# Designing an antibody Fv against PrsA 1

The target was the PpiC domain of foldase protein PrsA 1 from Lactiplantibacillus plantarum.

Target sequence: EPKVTVQHILVAKSATADKVLDALKKDSSQANFTKLAKKYSTDTTTKNDGGKLSAFDNTNTSYSSKFLTAAFKLKNGEYTTSAVKTSNGYEIIRMIK

Starting Fv, numbered sequentially along each chain: VH: EVQLQQSGPELVKPGASVKMSCKASGYTFDDDFSHWVKQKPGQGLEWIGFIIPDTGVTKYNEKFKGKATLTSDKSSSTAYMELSSLTSKDSAVYYCARISDEINAIAYWGQGTTLTVSS VL: DVLMTQTPLSLPVSLGDQASISCRSSQSLKDSYGGYRLEWYLQKPGQSPKLLIYKSSNKLSGVPDRFSGSGSGTDFTLKISRVEAEDLGVYYCFQLVHSPPTFGGGTKLEIK

Co-folded model of the target and the binder:
């Protein structure tokens, strides 16, 4: 199964997700996403590495189906333009490769 | 509110195939994992595999590759499992089950389909 | 495959007793978010499994307060503070972190 590498920002409140999305509208670069992850993400395992996750395929059951579906729809450099609600909070996801 | 309705019991002879169904209501069918689980009489639970109905992506427990085939029909909100080359070892109750997105855990289970393989 | 070992296999109790069921996994159940994705189910005779606890310690809405889950890493516990007749059945732990997802072998809670 094809694998993707993404970066993500996890936040607890939809209002915080809106702030991150507003900033990404102005600058959707990987560098800006990395800054936003360090500033806003509640995922302590990835926030200081730009929100970068290990590569995964679309059958990886450790992620929610909503997360996988959103991630695999993205083309390189694209990000989820609305927050993805999961059991861990609100996710914003950007495709790296 | 979420309901999974499975097809009725099956009594079949060895060597045959069977296709059972799991119809979902009360949620969006196309975004969720549809899991299948086997339970032999008086025994524990064994994961068979899943299908993601929206994409058709499947994953199988290695023990069930070649035995089980998972398909789905988005228009009818129904997942299917076909079991082939049946033997008495396939006699069991088979459950379909779905993730609750709110908790990311399997919270919705069908009532089970009893399969009896008898010569 | 991740082995899920439950102890005890059979747990005879009197009504009103405290019950404690252990689940040990052969690998850490830590997910990418830093939590432990371990689920507990109760299956009563003739019924489908019913989810009680998710993410090791979160009680599903509608599950009585006498149930609690705890643990981390590879060691997890389900406790019932005062067993009632409706609690009898087989308890299973389950992991959905590693492929393939696997169940524990079950713990039968039954009357002495």
């Amino acid at each position: 199964e094809p694998k993707v590498t993404v970066q993500h920002i996890l936040v607890a409140k939809s209002a915080t997700a809106d702030k991150v999305l507003d900033a990404l509208k102005k600058d959707s670069s990987q560098a800006n996403f990395t800054k936003l992850a360090k500033k806003y993400s509640t995922d302590t395992t990835t926030k200081n590495d730009g929100g970068k996750l290990s590569a995964f395929d679309n059958t990886n059951t450790s992620y929610s189906s909503k997360f996988l579906t959103a991630a695999f729809k993205l083309k390189n450099g694209e990000y989820t333009t609305s927050a993805v609600k999961t059991s861990n909070g609100y996710e914003i996801i950007r495709m790296i490769k | 509110e979420v309901q999974l309705q499975q097809s009725g019991p099956e009594l079949v002879k060895p060597g045959a195939s069977v296709k059972m169904s799991c119809k979902a209501s009360g949620y969006t069918f196309d975004d969720d994992f549809s899991h299948w689980v086997k339970q032999k009489p008086g025994q524990g639970l064994e994961w068979i595999g899943f299908i993601i109905p929206d994409t058709g992506v499947t994953k199988y427990n290695e023990k069930f590759k070649g035995k089980a085939t998972l398909t789905s029909d988005k228009s009818s909100s129904t997942a299917y499992m076909e079991l082939s080359s049946l033997t008495s070892k396939d006699s069991a109750v088979y459950y379909c089950a779905r993730i609750s997105d709110e908790i990311n855990a399997i919270a919705y289970w069908g009532q089970g389909t009893t399969l009896t393989v008898s010569s | 495959d991740v082995l899920m070992t439950q102890t005890p296999l059979s747990l005879p109790v009197s009504l009103g007793d405290q019950a404690s069921i252990s689940c040990r996994s052969s690998q850490s159940l830590k997910d990418s978010y830093g939590g432990y994705r371990l689920e507990w189910y109760l299956q009563k005779p003739g019924q489908s499994p019913k989810l009680l606890i998710y993410k090791s310690s979160n009680k599903l809405s509608g599950v009585p307060d006498r149930f609690s889950g705890s643990g981390s890493g590879t060691d997890f516990t389900l406790k019932i503070s005062r067993v009632e007749a409706e609690d009898l059945g087989v308890y299973y732990c389950f992991q959905l972190v590693h492929s393939p997802p696997t169940f524990g072998g079950g713990t039968k809670l039954e009357i002495k």

Every structure and binding effect described here was predicted by computation rather than measured.

## Heavy-chain position 57 and the surrounding loops

The first candidate combined heavy-chain V57L/I103L with light-chain V97L. Val57 had rested against target Asn58, while Ile103 grazed target Ser87 and Val97 grazed target Thr61 and Ser62. The substitutions rendered the binder neither more nor less potent in the prediction, so the starting design remained the parent sequence, the best so far. Leu57 reached target Glu1, Asn58 and Thr59, and Leu97 met Ser62, but light-chain Ser32 left target Tyr63. The added aliphatic surface apparently earned little against these polar residues.

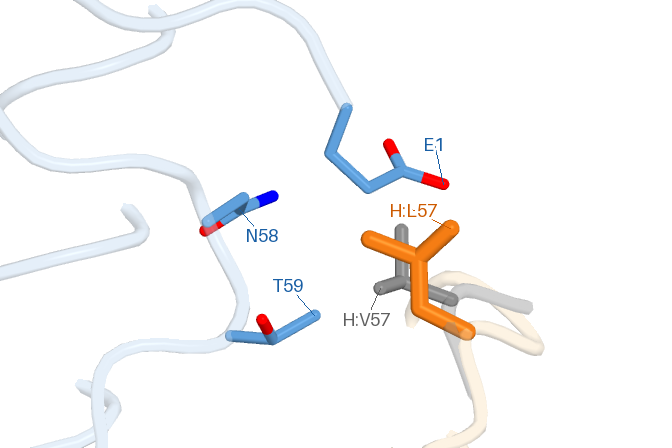
Heavy-chain V57L beside target Glu1, Asn58 and Thr59, with the old side chain gray, the new one orange and target residues blue. The close-ups each come from a single predicted structure, whose polar contacts are dashed; the discussion ignores those that don't recur across predictions.

Next, heavy-chain V57S accompanied light-chain S32I, replacing residues that touched target Asn58 and Tyr63, respectively. For this variant, predicted affinity stayed about level with the parent sequence. Ser57 hydrogen-bonded to Asn58 and Ile32 lay against Tyr63, suggesting an even exchange of contacts.

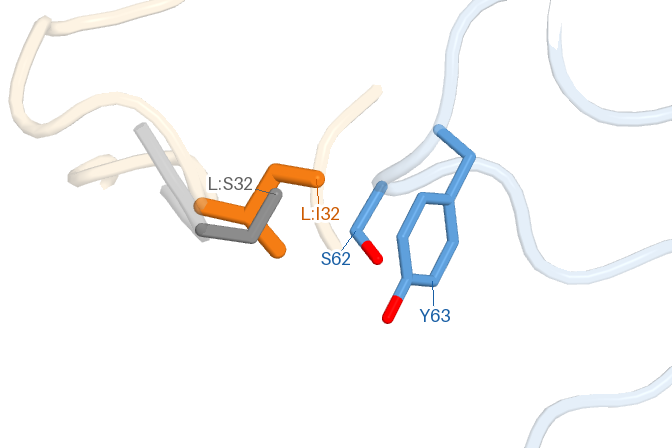
Light-chain S32I beside target Ser62 and Tyr63.

Heavy-chain V57I, at the contact with target Asn58, came with light-chain Y33F/R37N. Tyr33 had touched target Leu10 and Asn88 and hydrogen-bonded to Glu91, while Arg37 bonded to the backbone of target Thr61 and Ser62. Basically, the combination pushed predicted binding downward. The complex could not be modelled reliably. Removing both light-chain hydrogen-bonding groups at once may have been too costly, although no substitution was isolated.

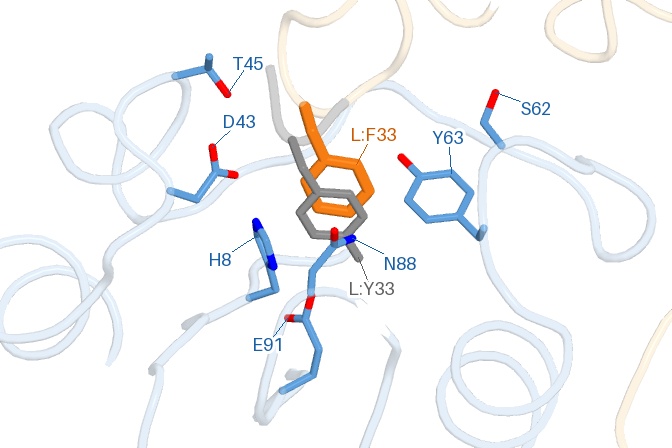
Light-chain Y33F among target residues including His8, Tyr63, Asn88 and Glu91.

Another candidate paired heavy-chain V57A with light-chain L96H. Val57 had contacted target Asn58, and Leu96 had held target Thr61 through packing and a backbone hydrogen bond. With the pair introduced, computed affinity fell. No dependable structure emerged, but the rigid, polar histidine ring may have fitted poorly against Thr61.

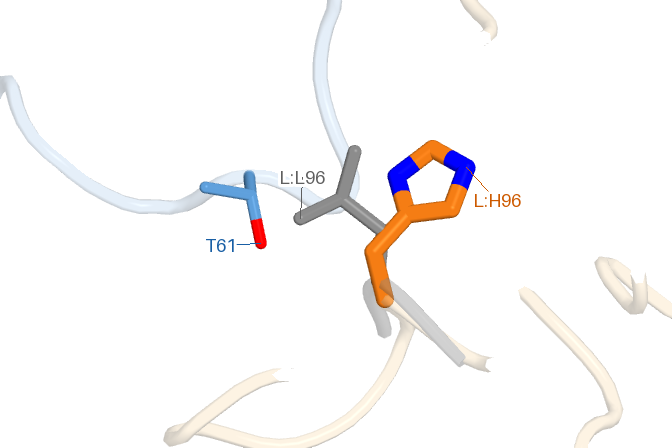
Light-chain L96H beside target Thr61.

Heavy-chain V57T alone exchanged a methyl group for a hydroxyl where valine met target Asn58. Introducing it kept predicted affinity about the same. Thr57 only brushed target Asn58 and Thr59, implying that the valine contact had contributed little.

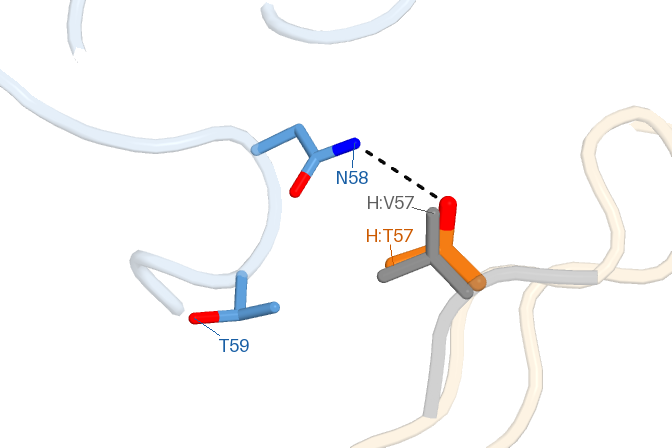
Heavy-chain V57T beside target Asn58 and Thr59.

Heavy-chain F33Y/V57S altered both the phenylalanine lying against the target's helical Ser65 and Leu68 and the valine beside target Asn58. The pair rendered the binder far less potent in the prediction. Its placement on the target was uncertain. Because V57S had been tolerated earlier, suspicion fell on the tyrosine hydroxyl, which a rigid ring might have forced into an unsuitable spot.

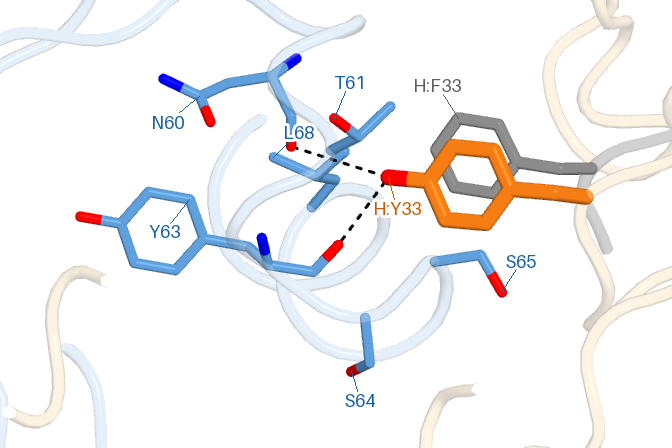
Heavy-chain F33Y near target Thr61, Ser64, Ser65 and Leu68.

## Contacts along the target from Thr59 to Lys66

Heavy-chain D101N was combined with light-chain S32T/Y33Q. Asp101 had hydrogen-bonded to target Ser65 and touched Lys66; Ser32 had met target Tyr63, and Tyr33 target Leu10, Asn88 and Glu91. For this variant, expected affinity stayed level with the parent sequence. Asn101 retained only the Lys66 contact, and both new light-chain residues merely skimmed the target. The lost hydrogen bonds seemed dispensable in this setting.

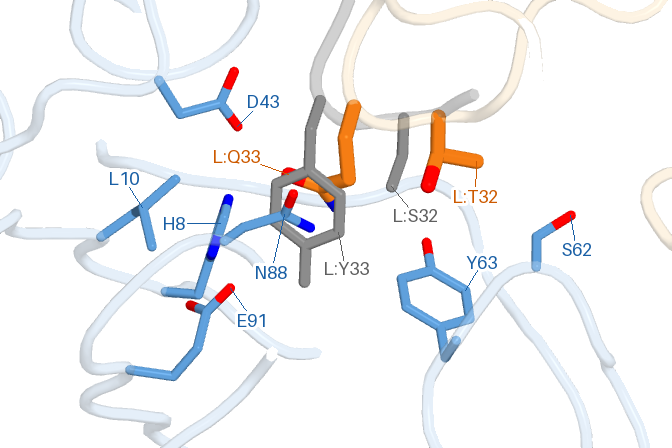
Light-chain S32T/Y33Q near target Leu10, Tyr63, Asn88 and Glu91.

Light-chain R37V removed the arginine that bonded to the backbone of target Thr61 and Ser62. Basically, it moved predicted binding nowhere. Val37 made no lasting contact, so loss of the arginine alone probably did not explain the earlier decline involving R37N.

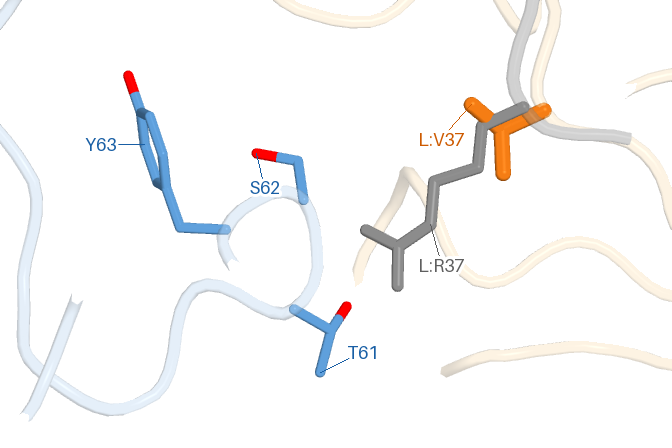
Light-chain R37V beside target Thr61, Ser62 and Tyr63.

Heavy-chain F50L/D101Q came with light-chain V97T. Phe50 had covered target Thr59 and Thr61, Asp101 had engaged target Ser65 and Lys66, and Val97 had grazed target Thr61 and Ser62. With these introduced, modelled affinity held steady. Leu50 touched only Thr59, Gln101 preserved the aspartate's contacts, and Thr97 made a backbone hydrogen bond to Ser62. That bond perhaps offset lost packing, which extended to heavy-chain Val57 and light-chain Leu96.

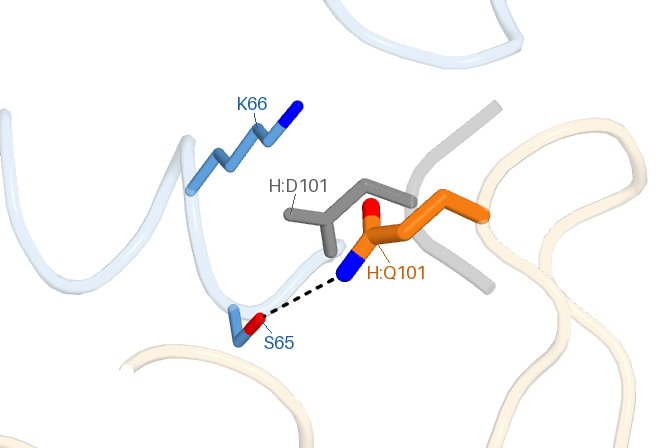
Heavy-chain D101Q beside target Ser65 and Lys66.

Heavy-chain F50I/D101S changed the same heavy-chain contacts, now with light-chain S32T beside target Tyr63. Introducing them left predicted affinity about unchanged. Ile50 kept target Thr59, Ser101 kept target Lys66, and Thr32 added a backbone hydrogen bond to target Thr45. Heavy-chain Ile52 replaced Val57 against target Asn58. Again, small gains may have balanced small losses.

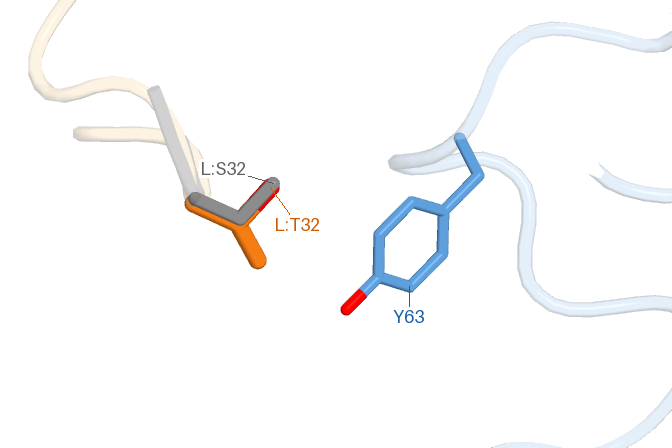
Light-chain S32T beside target Tyr63.

Heavy-chain D101V and light-chain Y33F removed the groups that hydrogen-bonded to target Ser65 and Glu91, respectively. They rendered the binder neither more nor less potent by computation. Val101 grazed target Ser87, the new phenylalanine leaned on target Tyr63, and heavy-chain Asp30 gained a possibly compensating salt bridge with target Lys66.

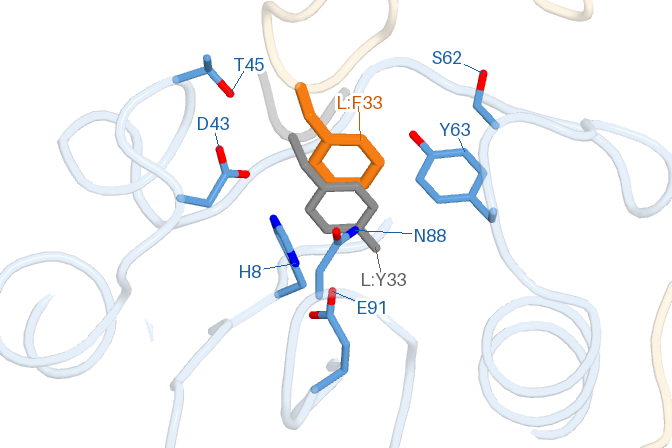
Light-chain Y33F with target His8, Tyr63, Asn88 and Glu91 nearby.

Heavy-chain F50W enlarged the ring covering target Thr59 and Thr61. For this variant, predicted affinity fell relative to the parent sequence. No trustworthy binding arrangement was found. Since leucine and isoleucine had been tolerated here, the indole was probably too bulky.

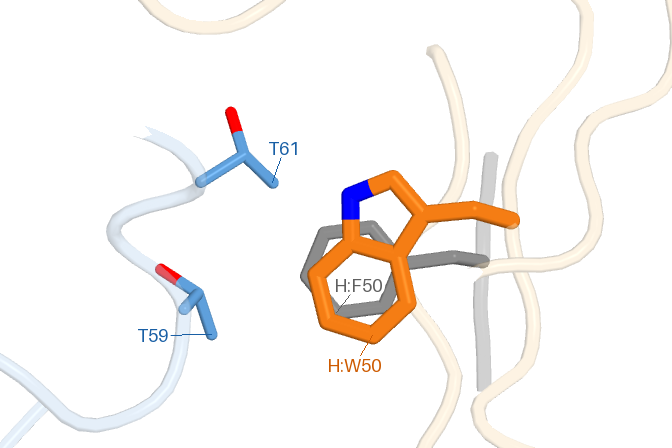
Heavy-chain F50W beside target Thr59 and Thr61.

Heavy-chain F33R put a charged side chain in place of the ring against target Ser65 and Leu68. Basically, it pushed predicted binding neither way. Arg33 hydrogen-bonded to the backbone of target Asn60, while heavy-chain Phe50 lost target Thr61. Flexible arginine apparently found a polar partner in a way that tyrosine perhaps could not.

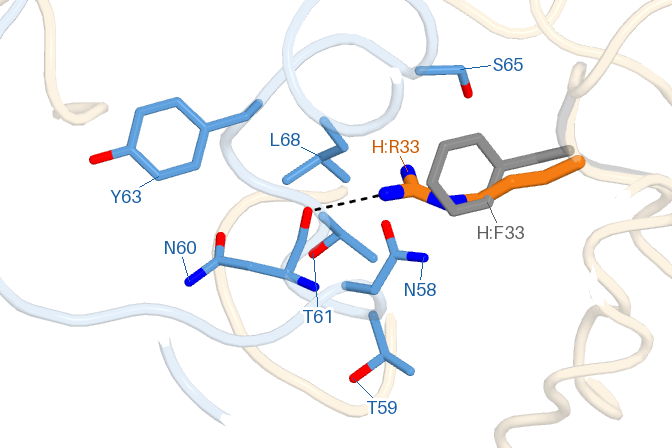
Heavy-chain F33R near target Asn60, Ser65 and Leu68.

## CDR-L1 and CDR-H3

Light-chain Y33K replaced the tyrosine contacting target Leu10, Asn88 and Glu91. With it introduced, computed affinity held steady. Lys33 lay against target Tyr63 and bonded to the backbone of Ser62. Contacts shifted elsewhere too, with heavy-chain Asp101 trading target Lys66 for Ser87, so a repositioned binder may have absorbed the change.

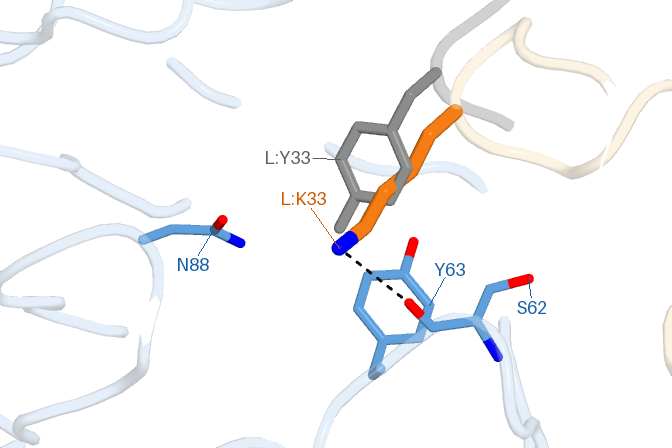
Light-chain Y33K near target Ser62, Tyr63 and Asn88, with the old binder laid onto the new pose.

Light-chain S32E placed a longer, acidic side chain where serine touched target Tyr63. Introducing it raised predicted affinity, and this candidate became the parent sequence. Glu32 kept Tyr63 and formed a backbone hydrogen bond to target Thr45. Heavy-chain Asp32 gained a bond to the backbone of target Ser65, and heavy-chain Phe33 replaced Asn104 against target Ser64. Threonine had also made the Thr45 bond, in a candidate that did not improve, so the benefit may have come from the wider adjustment.

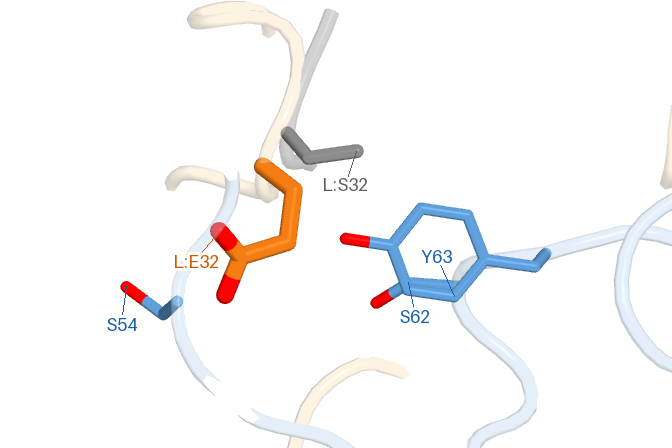
Light-chain S32E beside target Ser54, Ser62 and Tyr63.

Heavy-chain I99V/D101T followed. Ile99 had no persistent target contact, while Asp101 now formed a salt bridge with target Lys66. The pair rendered the binder more potent in the prediction and was carried forward with S32E. Val99 still made no stable contact, and Thr101 only brushed target Ser64 and Ser87. The contacts did not explain the gain, and neither substitution was tested alone.

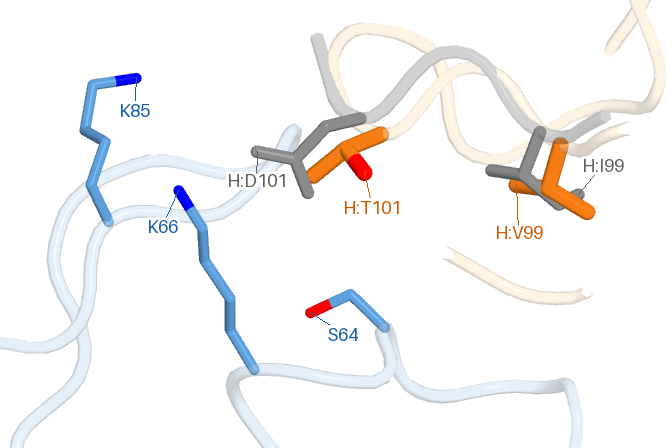
Heavy-chain I99V/D101T near target Ser64, Lys66 and Lys85.

Heavy-chain I103V was paired with light-chain Y33L. Ile103 had grazed target Ser87, while Tyr33 now nestled against target His8, Leu10, Tyr63 and Asn88 and hydrogen-bonded to Glu91. For this variant, predicted affinity fell below that of the parent sequence. Val103 still grazed Ser87, but Leu33 retained only Tyr63, and heavy-chain Asn104 lost its bond to the backbone of target Ser62. Earlier candidates had tolerated glutamine, phenylalanine and lysine at light-chain position 33, so the tyrosine may have mattered more in this parent sequence, though I103V could have contributed.

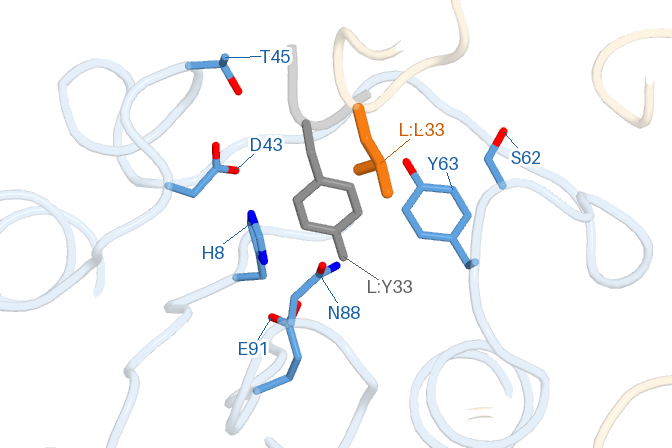
Light-chain Y33L near target His8, Tyr63, Asn88 and Glu91.

Heavy-chain V57T was combined with light-chain G35N/V97L. Val57 had touched target Asn58, whereas Gly35 and Val97 lacked consistent contacts. Basically, the combination pushed predicted binding sharply upward, and it became the parent sequence. Asn35 hydrogen-bonded to target Asn88, while Thr57 and Leu97 made only glancing contacts. Light-chain Glu32 moved from target Tyr63 to Leu53 and Ser54, heavy-chain Asp32 gained target Ser64, and light-chain Arg37 lost its bond to target Thr61. The new polar contacts of CDR-L1 offered a plausible reason, since V57T and V97L had appeared in neutral candidates. Those had a different parent sequence, however, and G35N was never isolated.

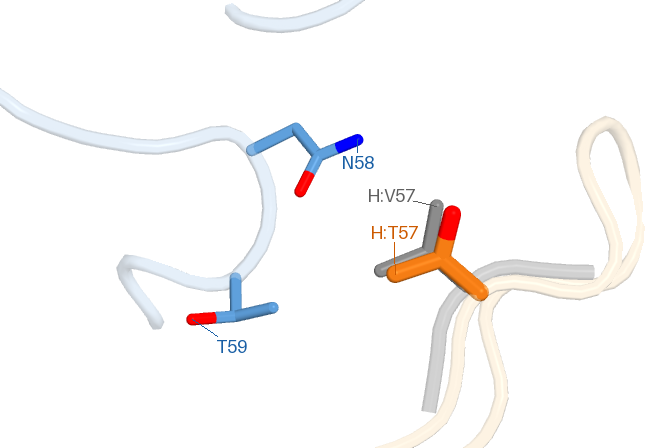
Heavy-chain V57T next to target Asn58 and Thr59.

## The interface as a whole

The best design carried heavy-chain V57T/I99V/D101T and light-chain S32E/G35N/V97L. It was predicted to bind far better than the start, with a confidently modelled interface.

Final sequence: VH: EVQLQQSGPELVKPGASVKMSCKASGYTFDDDFSHWVKQKPGQGLEWIGFIIPDTGTTKYNEKFKGKATLTSDKSSSTAYMELSSLTSKDSAVYYCARVSTEINAIAYWGQGTTLTVSS VL: DVLMTQTPLSLPVSLGDQASISCRSSQSLKDEYGNYRLEWYLQKPGQSPKLLIYKSSNKLSGVPDRFSGSGSGTDFTLKISRVEAEDLGVYYCFQLLHSPPTFGGGTKLEIK

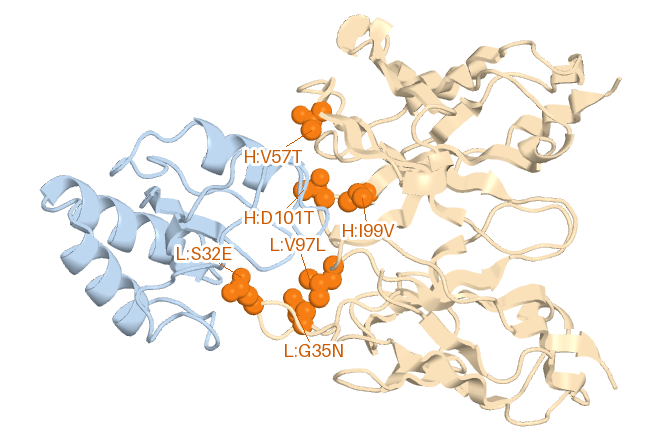
The whole final complex, with the target pale blue, the binder pale orange and side chains that differ from the start as orange spheres.

The predictions favored hydrogen-bonding side chains facing the target's polar loops, supported by a few well-fitted nonpolar ones. On the light chain, that meant Glu32 at target Leu53 and Ser54, Asn35 and Lys55 at target Asn88, and Tyr33 supplying both an aromatic face and a bond to target Glu91. Leu96 held target Thr61. On the heavy chain, Asp31 and Asp32 engaged target Ser65, Asn104 bonded to target Ser62, Phe33 lay against the target helix, and Phe50 covered target Thr59 and Thr61. Small, uncharged residues sufficed at heavy-chain positions 57, 99 and 101.

The predictions argued against tryptophan at heavy-chain position 50. On the less certain evidence of combined substitutions, they also disfavored heavy-chain F33Y, light-chain L96H or Y33L, and replacing light-chain Tyr33 and Arg37 together.